Student: The target is a putative exported protein from Cupriavidus, possibly just one domain of it: MTAGTLPRTEAVKSMQMLGRFFLCFVTALKCQYSSAHEKREFNPIPMASAMVMTNNQMLEFNTAGFGKTNHHVVPLEIITNTSTHIKVGDYNFDGALDFCISYVDEGKRTYTINRIFIFSKSTMTFEEIFPNCGDEFINLKVDVARRRLISTYSLGNVAMRCSTKPRVKS

The starting minibinder is: NFYDNMTDEQREVLLDILRQAVKDKKKVRLSVDDEGWLDISQKPLDDDSPIDEEDAEGIPSIKLTNQ

Structure prediction before any mutation:
């Protein structure tokens, strides 16, 4: 055991440094979870409620209304550090609120991938829709005036645009 | 005209769409919009009605190079 000043000063500095490392490590873990976790609550229609939560591993959505509740979990395969976002809107132009999850694909080109989930009044839950051409809604634009979902994709080196008229879910 | 300014790869994509339209007994109309996209509309071969926006449903547009 060294001089009294050294043990106390060293212990305080070591505990502060260790606490700072632990706090930074815990804070970094919480920031990682927080940045990958997003939540939205909304009413798809006046008498129903929805809660949507997502991270890079899964999408979860719950609905309640008319004496029914529904719970769904959809696996996501977003492996990168890309943040997943939730947007609420009317994506099939039927007056009910739907949701879209989006994230950036860091491949050769930076694309925004969109997955669109339409509220179905008959099932009281959300159903995923897909574009009429291409595999995914890439760089989605919502054309309200024409009631169309506009997305792009690449076929080899050729840039393509897809226009989708979403079906109304009743 | 737009065809002369297309790349060989763009022409092949267009030709594939046209071949499929022939198989499906569709007539095809082509137009270029003000953003430089080649829009493709299809109708059944025996339908004489005017082309509308529904006739382009689900048919991709091709971005023209150096529009």
């Amino acid at each position: 055991m060294t001089a009294g000043t050294l043990p106390r000063t060293e212990a305080v500095k070591s505990m502060q440094m260790l606490g700072r490392f632990f706090l930074c490590f815990v804070t970094a873990l919480k920031c990682q979870y927080s940045s990958a976790h997003e939540k939205r609550e909304f009413n798809p229609i006046p008498m129903a409620s929805a809660m949507v939560m997502t991270n890079n591993q899964m999408l979860e959505f719950n609905t309640a209304g008319f004496g029914k509740t529904n719970h769904h979990v959809v696996p996501l395969e977003i492996i990168t550090n890309t943040s997943t976002h939730i947007k609420v809107g009317d994506y099939n132009f039927d007056g009910a609120l739907d949701f879209c999850i989006s994230y950036v694909d860091e491949g050769k080109r930076t694309y925004t991938i969109n997955r669109i989930f339409i509220f179905s009044k008959s099932t009281m839950t959300f159903e995923e829709i897909f574009p009429n051409c291409g595999d995914e809604f890439i760089n989605l634009k919502v054309d309200v005036a024409r009631r169309r979902l506009i997305s792009t994709y690449s076929l080899g080196n050729v840039a393509m645009r897809c226009s989708t008229k979403p079906r109304v879910k009743s | 005209n737009f065809y002369d300014n297309m790349t060989d790869e763009q022409r092949e994509v267009l030709l594939d769409i046209l071949r499929q339209a022939v198989k499906d007994k569709k007539k095809v109309r082509l137009s270029v919009d003000d953003e430089g996209w080649l829009d493709i509309s299809q109708k059944p071969l025996d339908d004489d009605s005017p082309i509308d926006e529904e006739d382009a449903e689900g048919i991709p547009s091709i971005k023209l190079t150096n529009q």

All structures and binding effects here are computed, not measured, and may be mistaken.

Does E53Y/I62V represent an improvement in binding to the target?

Tutor: No, a large predicted regression. The binder's loop residue Glu53 forms a salt bridge with the target's Arg146, while Tyr53 finds no lasting partner. Val62, on the binder's third strand, still rests against the target's Met160, but nearby contacts with target Cys133 and Ala159 go. New contacts elsewhere apparently do not compensate, and the starting design remains the current lead.

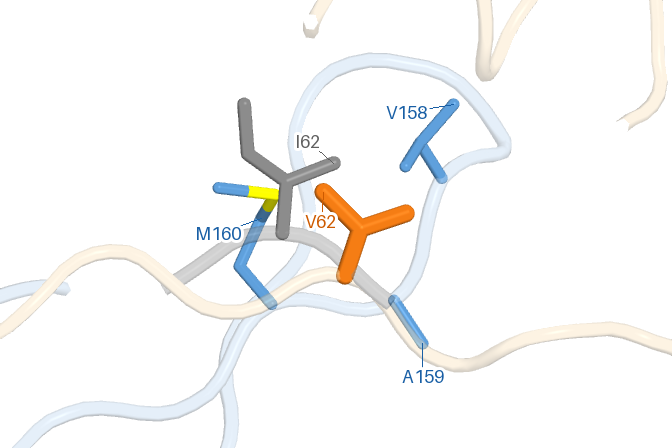
I62V beside the target's Val158, Ala159 and Met160, with the old side chain gray, the new one orange and target residues blue. These views use one predicted model apiece and draw its polar contacts as dashes; the text goes by what most predictions agree on, which may be fewer bonds.

Student: Is E54R/S61N likely to be harmful to binding?

Tutor: Yes, likely very harmful, and no reliable bound arrangement emerges. The binder's Ser61 pairs its backbone with the target's Arg161, and its loop residue Glu54 grazes target Arg148 and Lys165. Arginine might be repelled there, or asparagine might disturb the strand pairing.

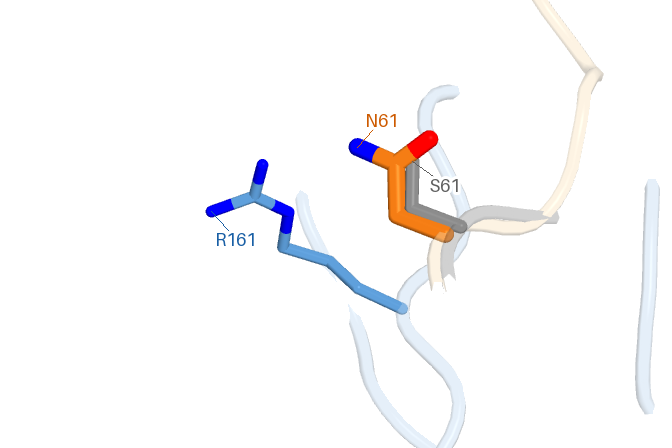
S61N next to the target's Arg161.

Student: Is the effect of E53M/E54D on affinity positive, negative or null?

Tutor: Essentially null, as predicted, so the current lead stays. The salt bridge to target Arg146 goes, but the binder's Met53 and Asp54 use their backbones to hydrogen bond with target Arg148 and Lys165, respectively. Binder Glu57 also gains a salt bridge with target Arg167, so the loop seems to trade one grip for another.

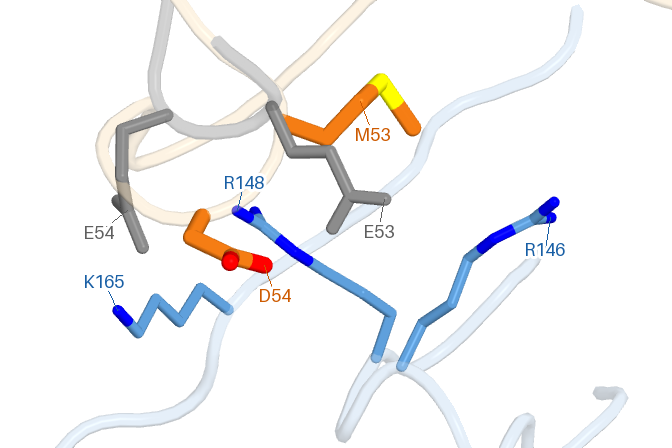
E53M/E54D with the target's Arg146, Arg148 and Lys165.

Student: Is E9I/E53K worse at binding than the current lead?

Tutor: Yes, it is predicted to be much worse. Glu9, in the binder's first helix, hydrogen bonds with the target's Asn157. Isoleucine cannot, and keeps only the contact with target Val158. Meanwhile the binder's Lys53 replaces a salt bridge with a like charge near target Arg146. Either change could hurt.

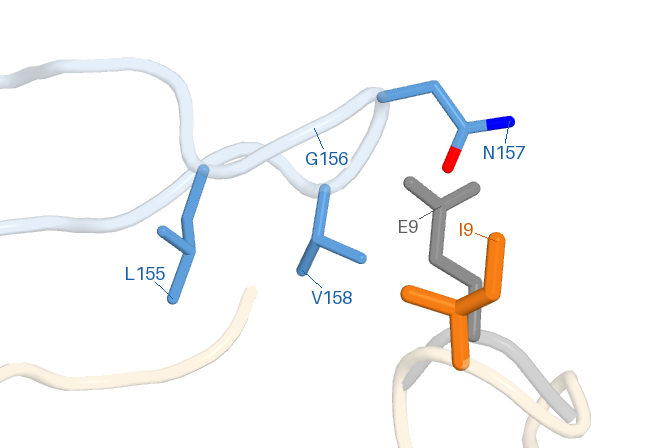
E9I near the target's Leu155, Asn157 and Val158.

Student: Does E9I/E57A improve binding?

Tutor: No, the prediction is a steep decline, with no trustworthy placement of the binder. The swaps remove the side chains behind binder Glu9's hydrogen bonds to target Asn157 and binder Glu57's salt bridge to target Arg148. Their separate costs are unknown.

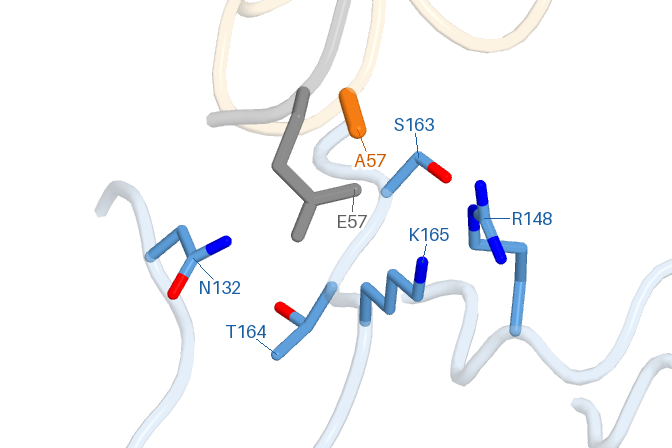
E57A among the target's Arg148, Ser163 and Lys165.

Student: Is E9V/I62W likely to harm binding?

Tutor: Yes, likely severely, and the modelled complex is uncertain. Valine cannot reproduce binder Glu9's hydrogen bonds, and tryptophan may be too bulky where binder Ile62 meets the target's Met160.

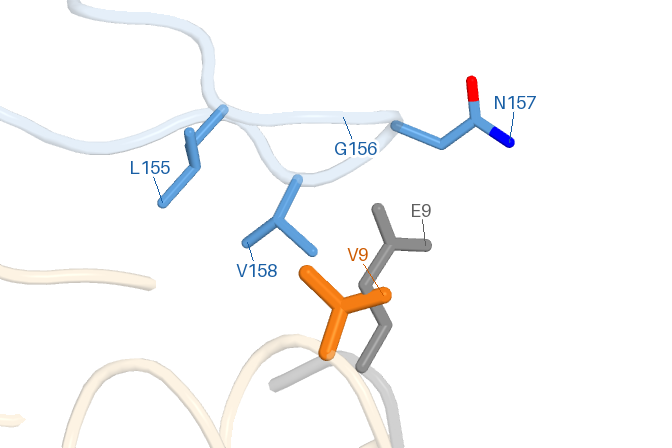
E9V near the target's Leu155, Asn157 and Val158.

Student: Is the effect of E9H/E57D positive, negative or null?

Tutor: Negative, by prediction. The binder's His9 still hydrogen bonds with target Asn157 but loses the bond to its backbone. Binder Asp57 keeps the salt bridge to target Arg148 and adds a hydrogen bond to Ser163. Retaining polar groups may limit the damage, though the contacts do not clearly explain the decline.

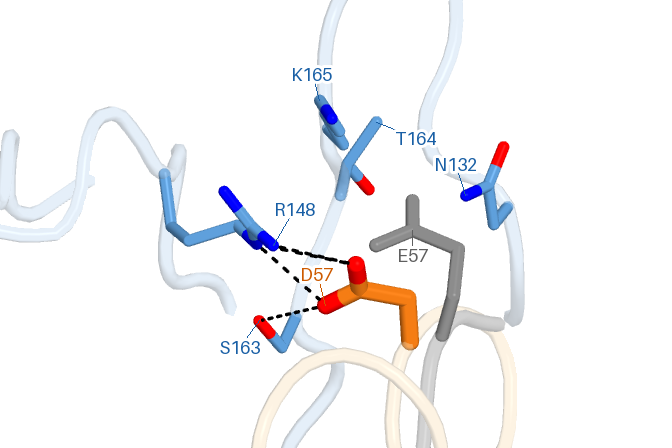
E57D among the target's Arg148, Ser163 and Lys165.

Student: Does Q10R/E35P bind worse than the current lead?

Tutor: Yes, far worse in the prediction, which cannot place it reliably. The binder's helical Gln10 leans against target Val158, and its Glu35 forms a salt bridge with target Arg161. Proline removes that acid and restricts the loop, while arginine adds positive charge facing an already basic site.

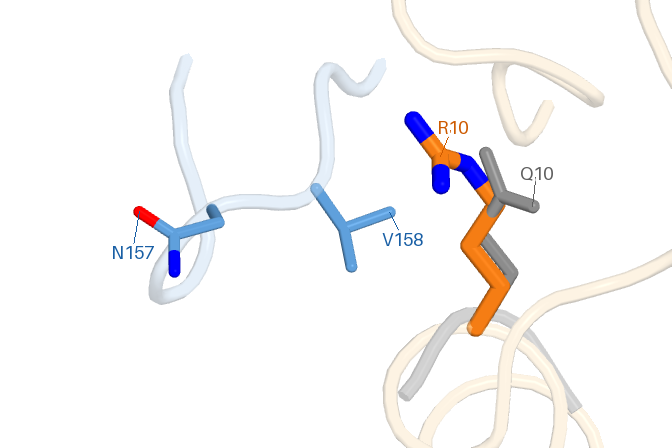
Q10R beside the target's Asn157 and Val158.

Student: Is E53Y/G58L an improvement?

Tutor: No, a predicted regression. The binder's Tyr53 again has no lasting contact, although its Glu54 takes over the salt bridge to target Arg146. Leu58, on the third binder strand, only brushes target Cys133 and Ser163, much as glycine does, and binder Pro60 loses Cys133. The added bulk seems to buy nothing.

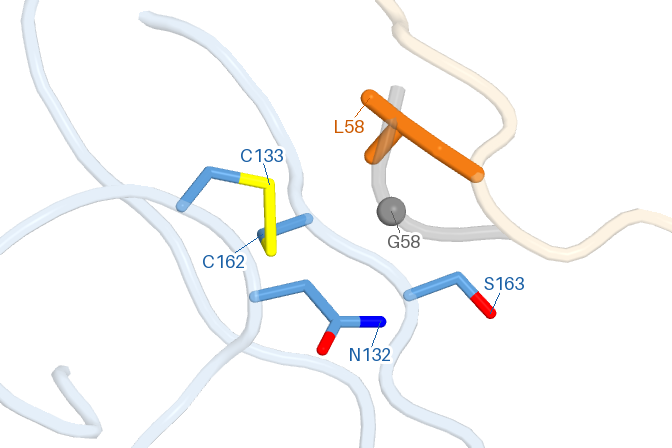
G58L near the target's Asn132, Cys133 and Ser163.

Student: Is D33E/K63S likely to be harmful?

Tutor: No, likely neutral, and it is not carried forward. The binder's Ser63 keeps Lys63's backbone pairing with target Ala159, which needs no long side chain. Binder positions 33 and 35 both lose their salt bridges to target Arg161, so that acidic cluster may have some slack.

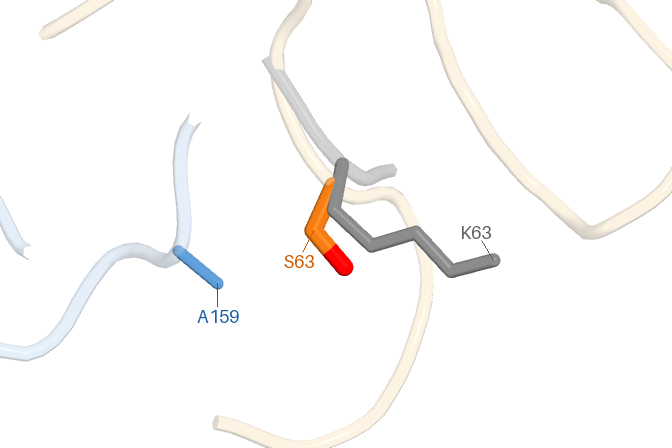
K63S next to the target's Ala159.

Student: Which way does E54V move affinity, if at all?

Tutor: Downward, according to the prediction. Like glutamate, valine here only skims the target, now at Arg146 and Arg148, and binder Pro60 loses its contact with target Cys133. A branched, nonpolar side chain may suit this loop poorly, with charged target residues nearby.

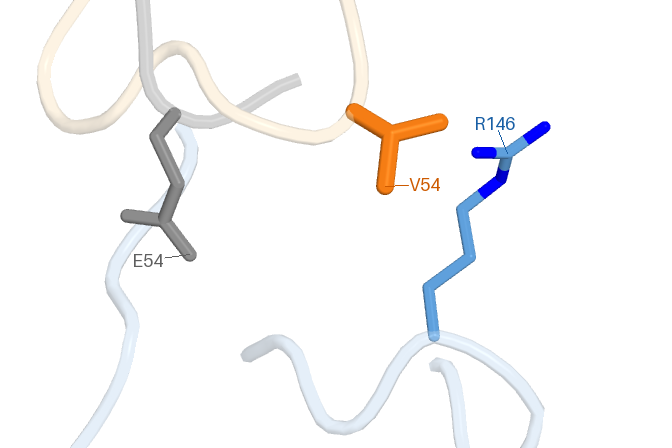
E54V near the target's Arg146, with the old binder laid onto the new pose.

Student: Is D39Y/E57R worse than the current lead?

Tutor: Yes, it is expected to be much worse, and its docking is unresolved. Asp39, on the binder's second strand, forms a salt bridge with target Arg161, as binder Glu57 does with Arg148. Both acids go and a positive charge arrives, plausibly a poor match for this basic surface.

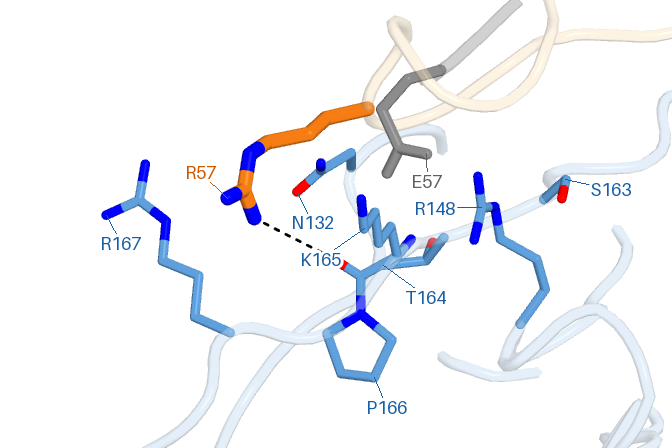
E57R among the target's Arg148, Lys165 and Arg167.

Student: Does E54L/I62V improve binding?

Tutor: No, it is a large computed regression, with no dependable bound structure. It puts another nonpolar residue at binder position 54 and shortens the side chain meeting target Met160. Both designs with I62V fare badly, but neither isolates that swap.

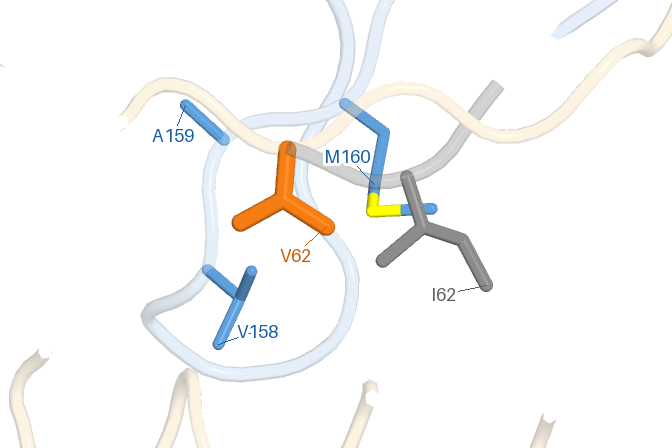
I62V beside the target's Val158, Ala159 and Met160.

Student: Is E54M/E57I likely to harm binding?

Tutor: Yes, likely harmful. The binder's Met54 remains at the fringe of target Arg148 and Lys165. Its Ile57 lies against both but cannot form glutamate's salt bridge. Nonpolar contact seems a poor substitute for this loop's acids.

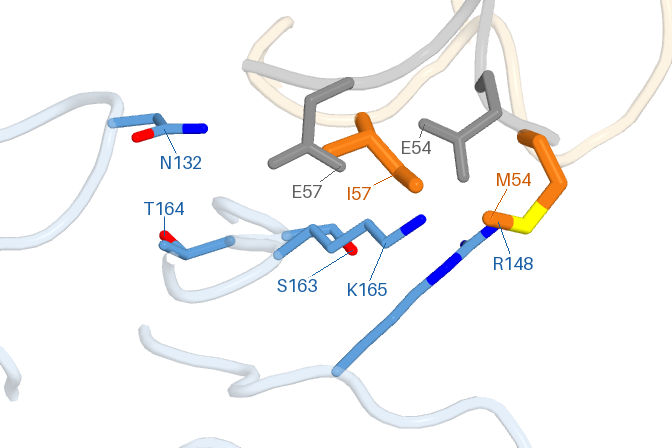
E54M/E57I with the target's Arg148, Ser163 and Lys165.

Student: Is the effect of W37L positive, negative or null?

Tutor: Strongly negative in the prediction, and the binder no longer has a convincing position. Trp37, on its second strand, covers the target's Ala159, Met160 and Arg161. Leucine probably cannot replace that broad, flat ring, which is well suited to lying against arginine. This swap comes alone, so the loss belongs to it.

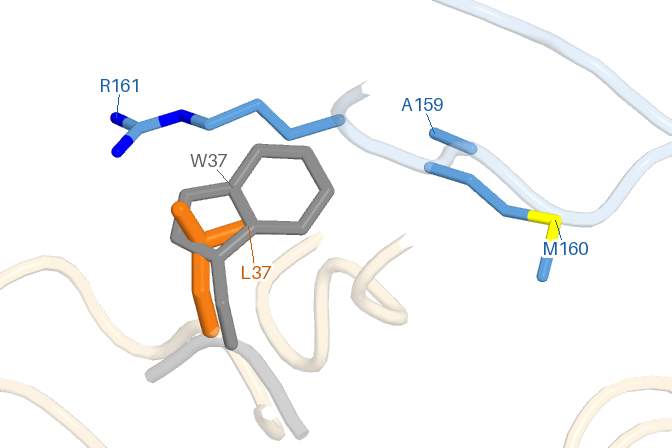
W37L facing the target's Ala159, Met160 and Arg161.

Student: Is S41T/P60Q worse at binding than the current lead?

Tutor: No, it is predicted to be much better, and it becomes the current lead. Binder position 41, on the second strand, has no lasting target contact either way. On the third strand, Pro60 touches target Cys133, Tyr153 and Met160, whereas Gln60 keeps Cys133 and hydrogen bonds with Tyr153. Binder Ser61 also gains a hydrogen bond to target Arg161. Removing proline may let the strand pair more comfortably, though Thr41 could contribute by stabilizing the binder's sheet.

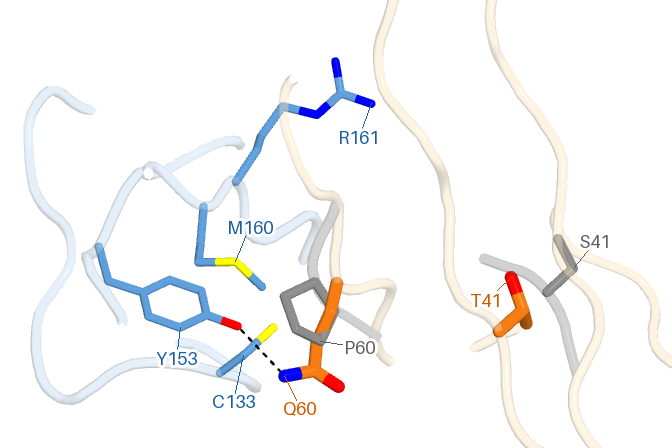
S41T/P60Q with the target's Cys133, Tyr153, Met160 and Arg161.

Student: Does adding E54Q improve binding?

Tutor: Yes, a predicted improvement, so it joins S41T/P60Q in the current lead. The contacts do not explain it. Binder Glu54's backbone hydrogen bonds with target Arg148 before the swap, while Gln54 only grazes that residue. Binder Glu9 also loses contacts with target Asn157 and Val158. Set beside valine on the earlier lead, this suggests that polarity matters more here than negative charge.

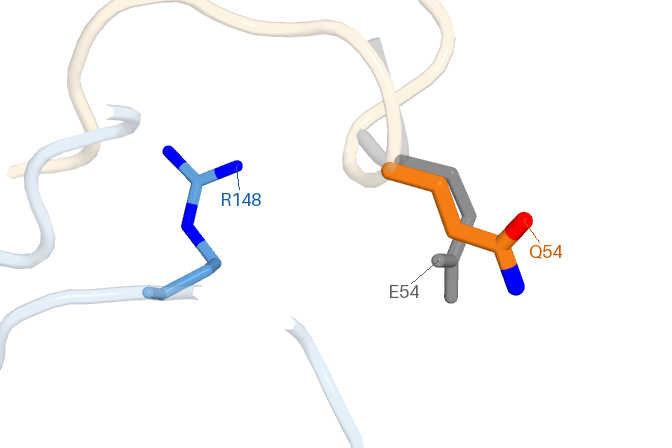
E54Q beside the target's Arg148.

Student: Is E57A likely to be harmful?

Tutor: No, likely neutral, and the current lead keeps Glu57. That binder residue now pairs backbone to backbone with target Lys165, with no salt bridge to Arg148, and alanine does the same. The side chain appears dispensable here, though it need not be in the starting design.

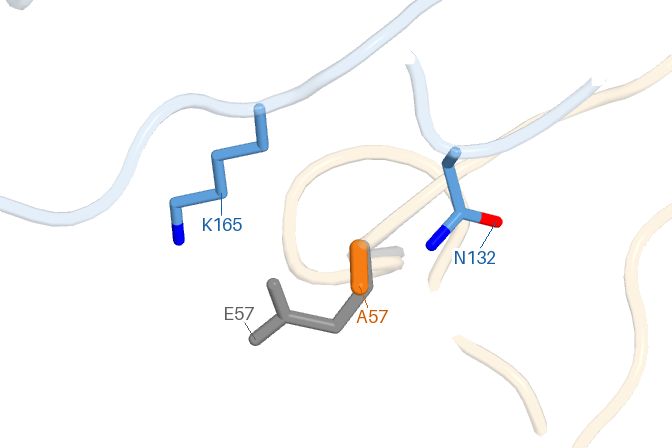
E57A near the target's Asn132 and Lys165.

Student: Is the effect of I17F/D33S positive, negative or null?

Tutor: Sharply negative, as computed. Ile17, in the binder's first helix, lightly touches target Leu155 and Met160, while the larger Phe17 makes no lasting contact. Binder Ser33 gives up the salt bridge to target Arg161, and Ser61 loses a hydrogen bond to it, although binder Lys63 regains its pairing with target Ala159. Since D33E/K63S tolerates losing that salt bridge, the missing charge or the ring's bulk may matter more than the bridge itself.

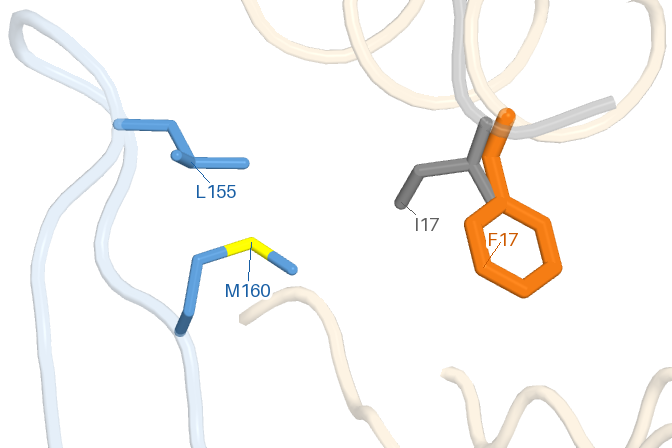
I17F near the target's Leu155 and Met160.

Student: Which design is best overall?

Tutor: The one carrying S41T/E54Q/P60Q, predicted to bind far better than the start, with a confidently modelled interface: NFYDNMTDEQREVLLDILRQAVKDKKKVRLSVDDEGWLDITQKPLDDDSPIDEQDAEGIQSIKLTNQ

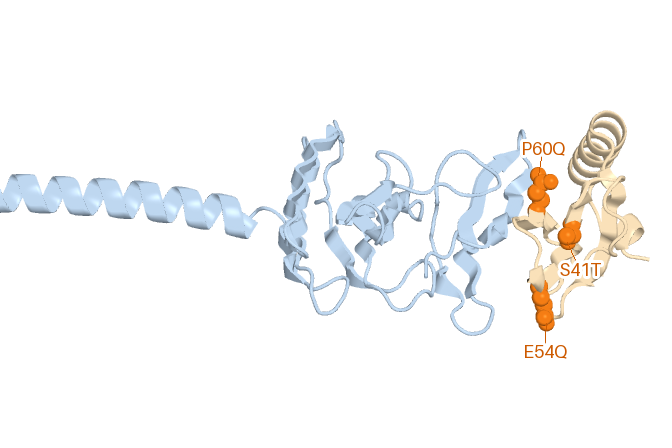
The whole final complex, with the target pale blue, the binder pale orange and side chains that differ from the start as orange spheres.

Student: What does this target want from a binder?

Tutor: The predictions favor a strand that pairs with the target's own. The backbones of binder Glu57, Ile59 and Ser61 bond with those of target Lys165, Ser163 and Arg161, respectively. Along that strand, the best design has glutamine at 60, reaching target Tyr153, and isoleucine at 62, against Met160.

Around target Arg161, they favor the broad ring of binder Trp37, the best-supported single requirement, with acids at 33, 35 and 39, though not every salt bridge seems essential. From the binder's helix, Val13 provides a small nonpolar contact with target Leu155, Val158 and Met160, and Gln10 also meets Val158. At binder position 54, they favor a polar residue, with glutamine doing best.

They argue against leucine at 37 and valine at 54. More tentatively, because the evidence comes from paired swaps, they disfavor nonpolar residues at 9, a large ring at 17, a smaller or much larger side chain at 62, and added positive charge facing the target's arginines and lysines.